The target is a heat-shock protein from Aeromonadaceae, and the sequence used here may be a single domain of it.

Target sequence: MKKSFAVLLTVLLAGCSAGEQQDSMSAGTEVMTVTVGPQQADCVGVGPMKCLVVDGQLFYDRISGFEFEPGYQQTLQIERRQRFTPDNAPADASLYQYRLLQVLGKQKVMP

The binder is a 73-residue minibinder that meets the target with two helices.

Starting design: SQALRNLQQPYAHNQLLIERTERYVKRLEKQGADPKKIQFYKERLQGLQKIRQKVAEDIEILKAILAAFGLPP

Backbone model:
Amino acid sequence: MKKSFAVLLTVLLAGCSAGEQQDSMSAGTEVMTVTVGPQQADCVGVGPMKCLVVDGQLFYDRISGFEFEPGYQQTLQIERRQRFTPDNAPADASLYQYRLLQVLGKQKVMP
Amino acid sequence: SQALRNLQQPYAHNQLLIERTERYVKRLEKQGADPKKIQFYKERLQGLQKIRQKVAEDIEILKAILAAFGLPP
Repeated sequence: MKKSFAVLLTVLLAGCSAGEQQDSMSAGTEVMTVTVGPQQADCVGVGPMKCLVVDGQLFYDRISGFEFEPGYQQTLQIERRQRFTPDNAPADASLYQYRLLQVLGKQKVMP
Repeated sequence: SQALRNLQQPYAHNQLLIERTERYVKRLEKQGADPKKIQFYKERLQGLQKIRQKVAEDIEILKAILAAFGLPP
């Protein structure tokens, strides 16, 4: 009795699990490329805070998985997921959640 | 000027927070929510409005300085 043939067929079928998760991005999810500047800025949300500068603008949210490094300009691929609409958000809650997908580039800003 | 733009972004963000918080307080009142929760967000709204006033004052001061030196806004 040879037990090995059924296991090989099962392994080949498991290889079909990839590829469909990208299509769920159309349901309030977007992938974008942004540039994060080498300095944080003082900003004010519901109180004093530090903001990233993203594409030259104050950015009041966090990017999950991203580590800010003073003195470096970084180009990121990020995922933006919608959490709330303006009409259903509780109070001052963030409308989006951001997650780092990939660091595309990192350059030290020369003094 | 970049100094003026550095104040206008926080002003716009604060306006957005005020508008959303006002709507939320209205929803809580219409729903008959816990008075302590309503008061909490009314106080948050008052804090946001004080920030708006401060940033607006700083914007007007900067505009006056630029005008006094003949600089563009």

The site consists mostly of loops. It takes in the target's V44, G45 and V46, where a strand runs into a loop, a second loop around Q57, L58 and Y60, and a long loop from P86 to L95 that mixes small nonpolar residues with the acidic D87 and D92. All structures and binding changes here are computed predictions, with no measurement to confirm them.

## Trial 1: H13S and R20M

Together, H13S and R20M are expected to reduce affinity sharply relative to the starting design. In the first helix, H13 rests against target Y60, while R20 hydrogen-bonds to the backbone of target A93 and touches L95. The variant cannot be placed reliably. Serine lacks the ring and methionine cannot donate that bond, so either loss could matter.

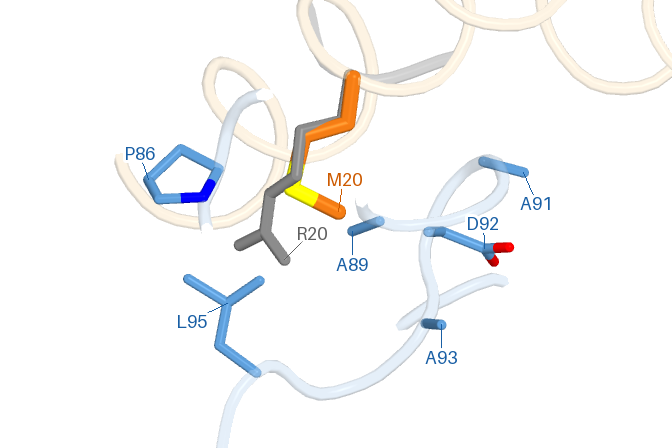
R20M overlaid on the earlier pose near target A93 and L95, with the old side chain gray, the new one orange and target residues blue. In every panel, a dashed line is a polar contact in that particular model; the text follows the consensus of the predictions, so the two can differ.

## Trial 2: Q9K and P10Y

With Q9K and P10Y, computed binding goes down steeply. Q9 lies against target Q57 and L58, hydrogen-bonding to the former and to the backbone of the latter, and P10 also touches L58. No dependable pose emerges. Lysine may fail to reproduce the amide's bonds, or tyrosine may be too bulky.

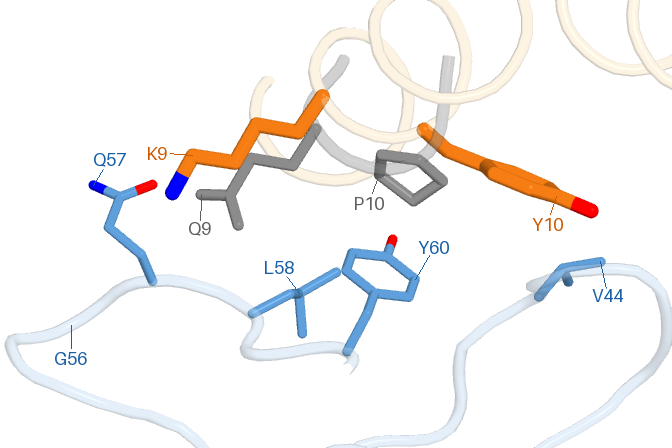
Q9K and P10Y overlaid on the earlier pose near target Q57, L58 and Y60.

## Trial 3: A3Q and T21L

The pair A3Q and T21L is expected to reduce affinity. Both sit in the first helix, where A3 has no lasting contact and T21 only grazes target A91 and D92. The variant's placement is uncertain, and such faint starting contacts do not explain the result.

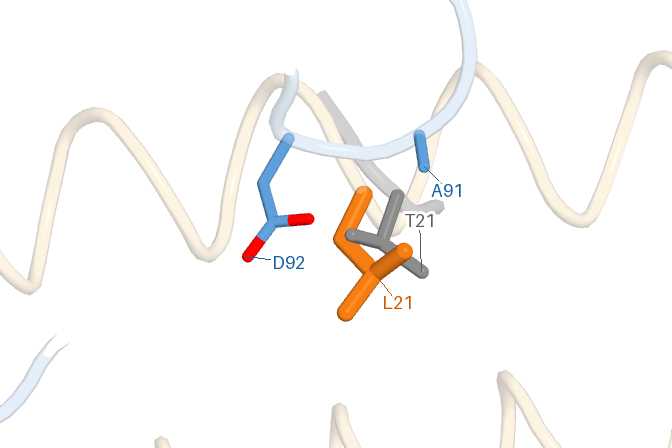
T21L beside target A91 and D92.

## Trial 4: T21I and Y24F

Computed binding goes down with T21I and Y24F. Y24 lies against target P90 and A91, next to the light contact made by T21. Each replacement removes a hydroxyl, and the pose becomes unreliable. Polar groups may suit this loop's exposed backbone, although neither hydroxyl shows a hydrogen bond to it.

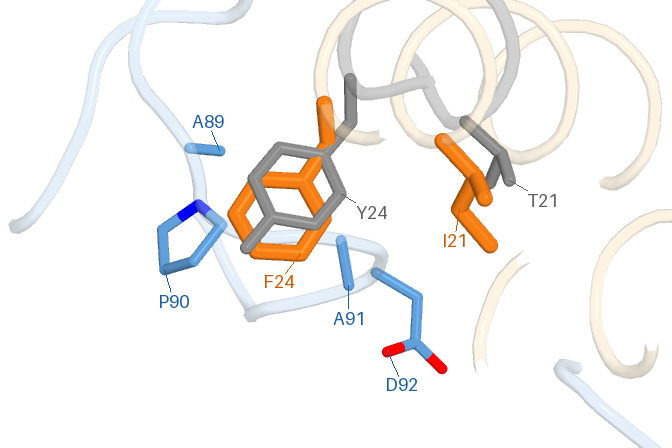
T21I and Y24F near target P90, A91 and D92.

## Trial 5: L17N and R20Q

L17N with R20Q is expected to reduce affinity greatly. L17 covers target G45 and D92, and R20 reaches the target's A93 backbone. The variant has no well-defined pose. Asparagine gives up nonpolar surface and glutamine gives up length and charge, and their effects cannot be separated.

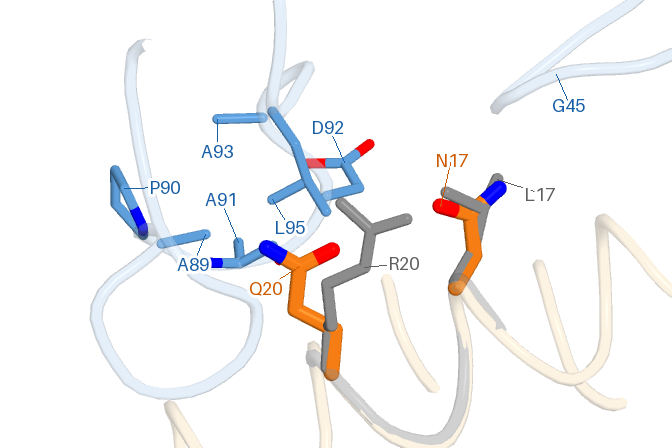
L17N and R20Q overlaid on the earlier pose near target G45, D92, A93 and L95.

## Trial 6: R27S and Y41K

After R27S and Y41K, computed binding goes down by a wide margin. R27 hydrogen-bonds to the backbone of target D87 and A89, and Y41, in the second helix, leans on target A91. Where the variant sits is unclear. Removing both a long donor and an aromatic ring plausibly loosens the hold on the long loop.

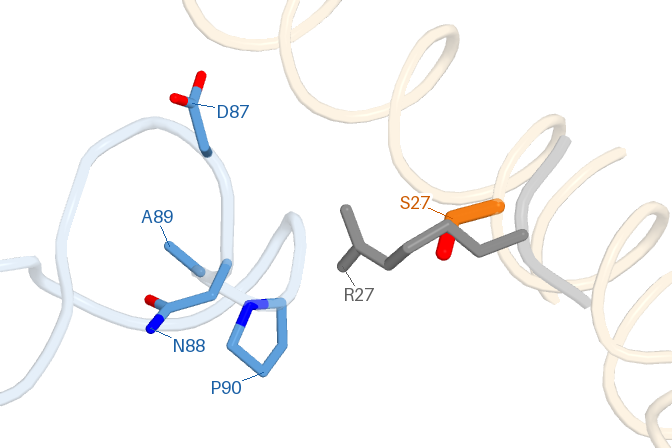
R27S beside target D87, N88 and A89.

## Trial 7: L17V

On its own, L17V is expected to reduce affinity. The leucine's contacts with target G45 and D92 give way to an uncertain pose. Valine is also nonpolar, but it is shorter and less comfortable in a helix, so reach or helix stability probably matters here.

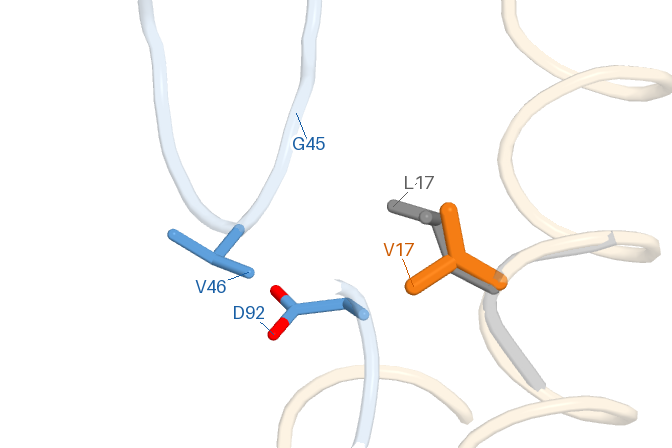
L17V near target G45, V46 and D92.

## Trial 8: H13D and R27L

H13D and R27L send computed binding down sharply. They remove the ring beside target Y60 and the donor to the target's D87 and A89 backbone, and no trustworthy pose is found. Aspartate is likely a poor partner for an aromatic face, and leucine's side chain cannot hydrogen-bond.

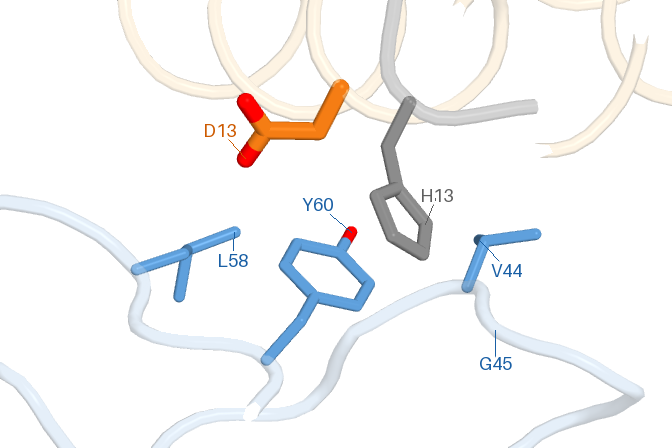
H13D near target L58 and Y60.

## Trial 9: L16F

The single replacement L16F is expected to enhance affinity. L16, in the first helix, has no persistent contact, whereas F16 reaches target L95. The larger ring probably bridges a gap to that nonpolar side chain.

Nearby, R20 gains a hydrogen bond to the backbone of target P90, and T21 settles against target A91. Contacts are lost between L17 and target D92 and between L48 and target V46, as is the bond from R23 to the target's P86 backbone. This variant becomes the running best.

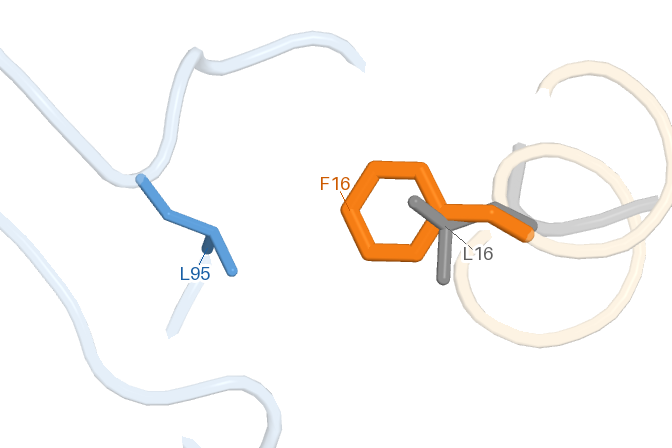
L16F beside target L95.

## Trial 10: R20F

Against the new running best, R20F makes computed binding go down drastically. R20 bonds to the backbone of target P90 and A93 and touches L95, while the variant has no reliable placement. This lone replacement suggests that the position needs a flexible, positively charged donor, which also fits the results with methionine and glutamine.

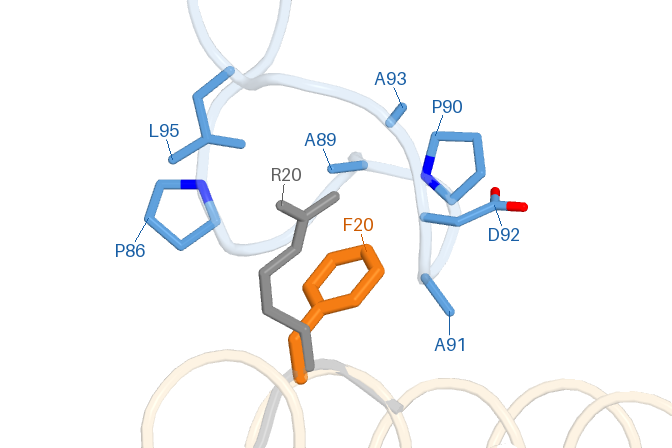
R20F overlaid on the earlier pose near target P90, A93 and L95.

## Trial 11: F16V and R27I

Combining F16V with R27I is expected to reduce affinity severely. The pose is no longer well determined. Valine is probably too short to reach target L95 as F16 does, and isoleucine cannot supply the bonds R27 makes to the target's D87 and A89 backbone.

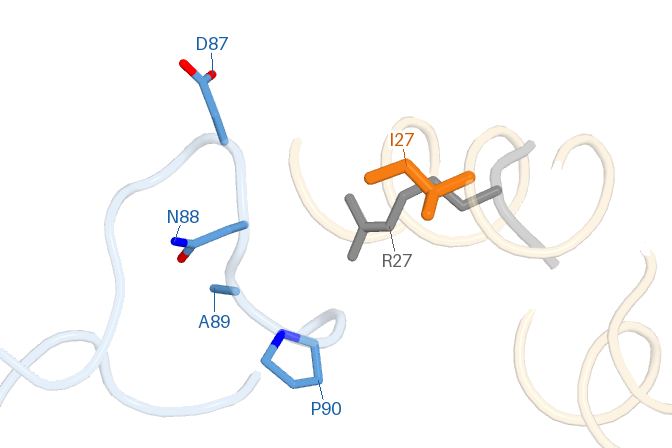
R27I beside target D87, N88 and A89.

## Trial 12: F16M and R27Q

For F16M and R27Q, computed binding goes down. The binder still docks, but neither new side chain keeps a stable contact, so the links to target L95, D87 and A89 from these positions disappear.

The surrounding shifts of trial 9 also reverse: R20 loses target P90 and T21 loses target A91, while L17, R23 and L48 recover their earlier contacts. This suggests that the ring of F16 supports that arrangement, though R27Q may share in the predicted loss.

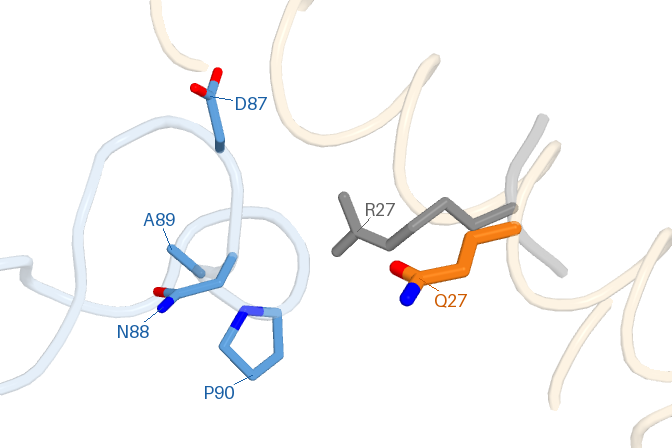
R27Q beside target D87, N88 and A89.

## Trial 13: R20K and I61T

R20K and I61T together are expected to enhance affinity. R20 bonds to the backbone of target P90 and A93 and touches L95. K20 instead lies along target A89 and A91 and bonds to the backbone of A91 and A93. Lysine keeps the positive charge, and its smaller tip may fit better among the loop's carbonyls.

R23 now rests against target P86, and Y41 touches and hydrogen-bonds to target D92. Position 61, in the second helix, stays clear of the target, so R20K is the likelier cause, though it is not isolated. Both replacements enter the running best.

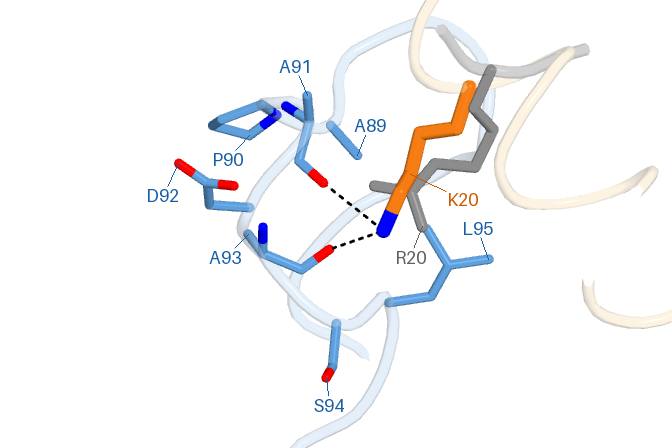
R20K among target A89, P90, A91, A93 and L95.

## Trial 14: R23E and Y24M

Computed binding goes down heavily with R23E and Y24M. In the running best, R23 touches target P86 and forms a salt bridge with D87, while Y24 covers target P90 and A91. The variant's position is unresolved. Glutamate would be expected to repel target D87, and methionine offers no flat ring to the proline.

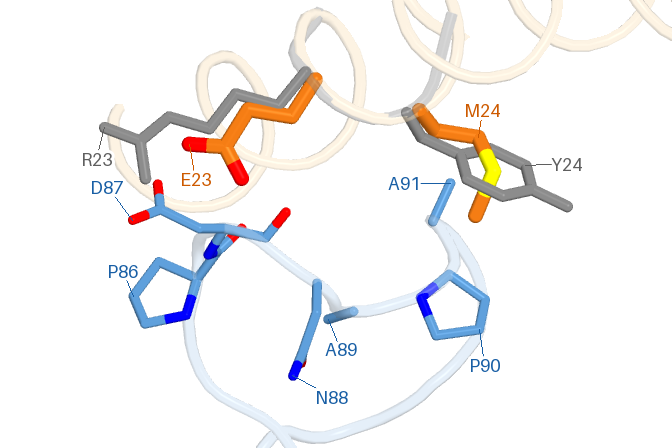
R23E and Y24M overlaid on the earlier pose near target P86, D87, P90 and A91.

## Trial 15: F16Y and R44P

F16Y paired with R44P is expected to reduce affinity by a large amount. F16 touches target L95, and R44, in the second helix, lies against target V46 and forms a salt bridge with D92. The variant adopts another pose, with Y16 against target Y60 and P44 against target R80 and Y96. Proline removes the charge and may distort the helix, so the result says little about tyrosine alone.

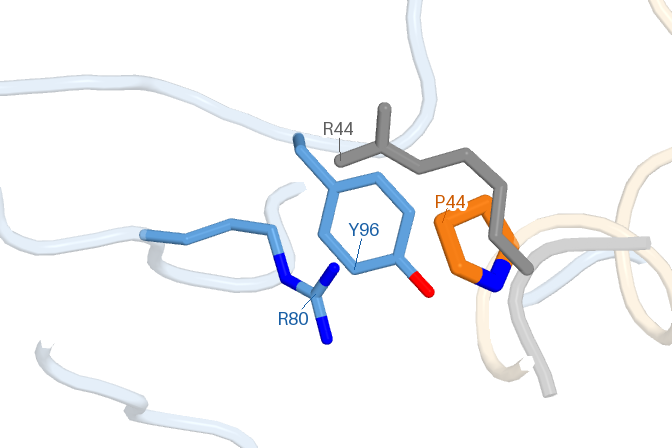
R44P near target R80 and Y96, with the old binder overlaid on the new pose.

## Trial 16: P10D and D58S

With P10D and D58S, computed binding goes up. P10 by now only brushes target L58 and Y60. D10 nestles against target C43 and V44, hydrogen-bonds to the V44 backbone, and bonds to Y60 through both its side chain and its own backbone. Aspartate supplies a short hydrogen-bond acceptor and restores the backbone NH that proline lacks.

In addition, N6 meets target L58, and the backbone of Q9 bonds to target Y60. Binder position 58, in the second helix, stays out of contact. The contacts therefore point to P10D, though it is not tested alone. The running best takes both replacements.

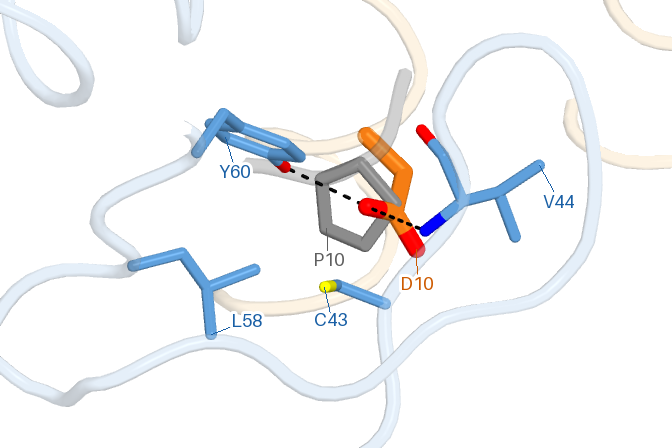
P10D near target C43, V44, L58 and Y60, with the old binder overlaid on the new pose.

## Trial 17: D10G and R44H

D10G and R44H are expected to reduce affinity substantially. G10 loses the aspartate's bonds and merely skims target Y60. H44 still touches target V46 but has no salt bridge to D92. Q9 trades its backbone bond to target Y60 for a bond to Q57, and I51 parts from target V44. Polar anchors vanish in both helices, and either loss may contribute.

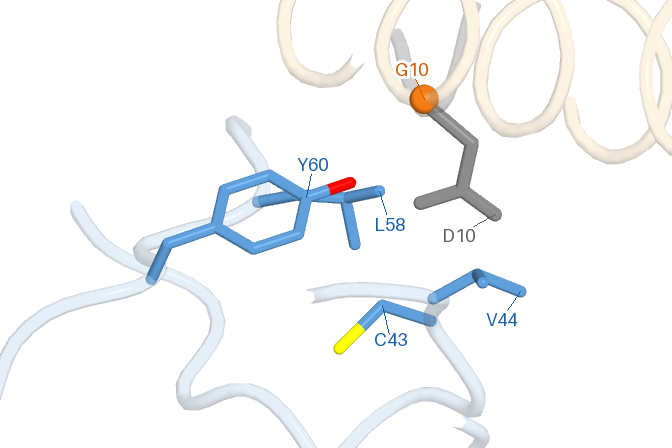
D10G near target C43, V44, L58 and Y60.

## Trial 18: Q9W and A12L

Under Q9W and A12L, computed binding goes down strongly. Q9 lies against target Q57 and L58, bonding to the L58 backbone and, through its own backbone, to Y60. A12 has no regular contact. The variant cannot be placed with confidence, perhaps because tryptophan crowds a spot suited to a slim amide.

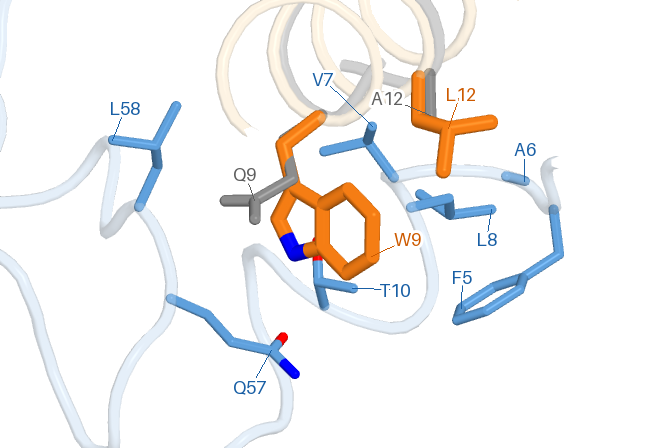
Q9W and A12L overlaid on the earlier pose near target residues including F5, L8, Q57 and L58.

## The best design

The best design overall comes from trial 16 and carries P10D, L16F, R20K, D58S and I61T. Its predicted binding is far stronger than that of the starting design, and its interface is modelled with confidence.

Final design: SQALRNLQQDYAHNQFLIEKTERYVKRLEKQGADPKKIQFYKERLQGLQKIRQKVAESIETLKAILAAFGLPP

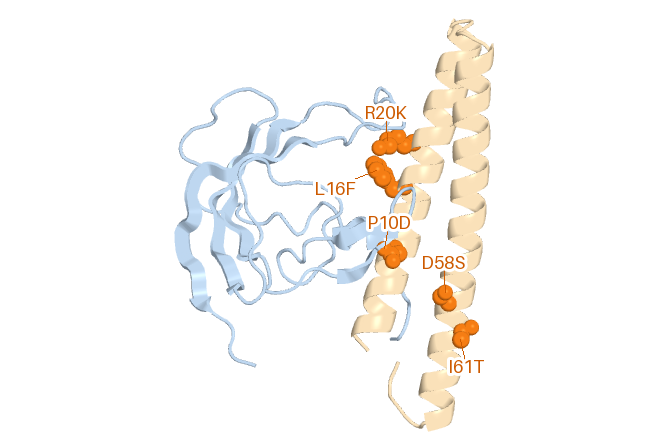
The whole final complex, with the target pale blue, the binder pale orange and side chains that differ from the start as orange spheres.

## What this target wants

Along the target's long loop, the predictions favor positively charged donors: binder K20 for the A91 and A93 backbone, R27 for the D87 and A89 backbone, and R23 and R44 for salt bridges to D87 and D92. They also favor rings over the loop's nonpolar parts, with binder F16 against L95, Y24 against P90 and A91, and Y41 against A91 and D92.

Across the rest of the site, they favor a short acceptor such as binder D10 between target V44 and Y60, the amide of Q9 at the target's L58 backbone, and the ring of H13 against target Y60. Binder L17 and I51 supply nonpolar cover for target G45 and V44.

The predictions argue against an aromatic ring at binder position 20 and valine at 17. These two findings and the benefit of F16 come from single replacements. Paired replacements suggest, less firmly, avoiding bulk at binder position 9, an acid at 23, loss of arginine at 27 or 44, and proline within the second helix.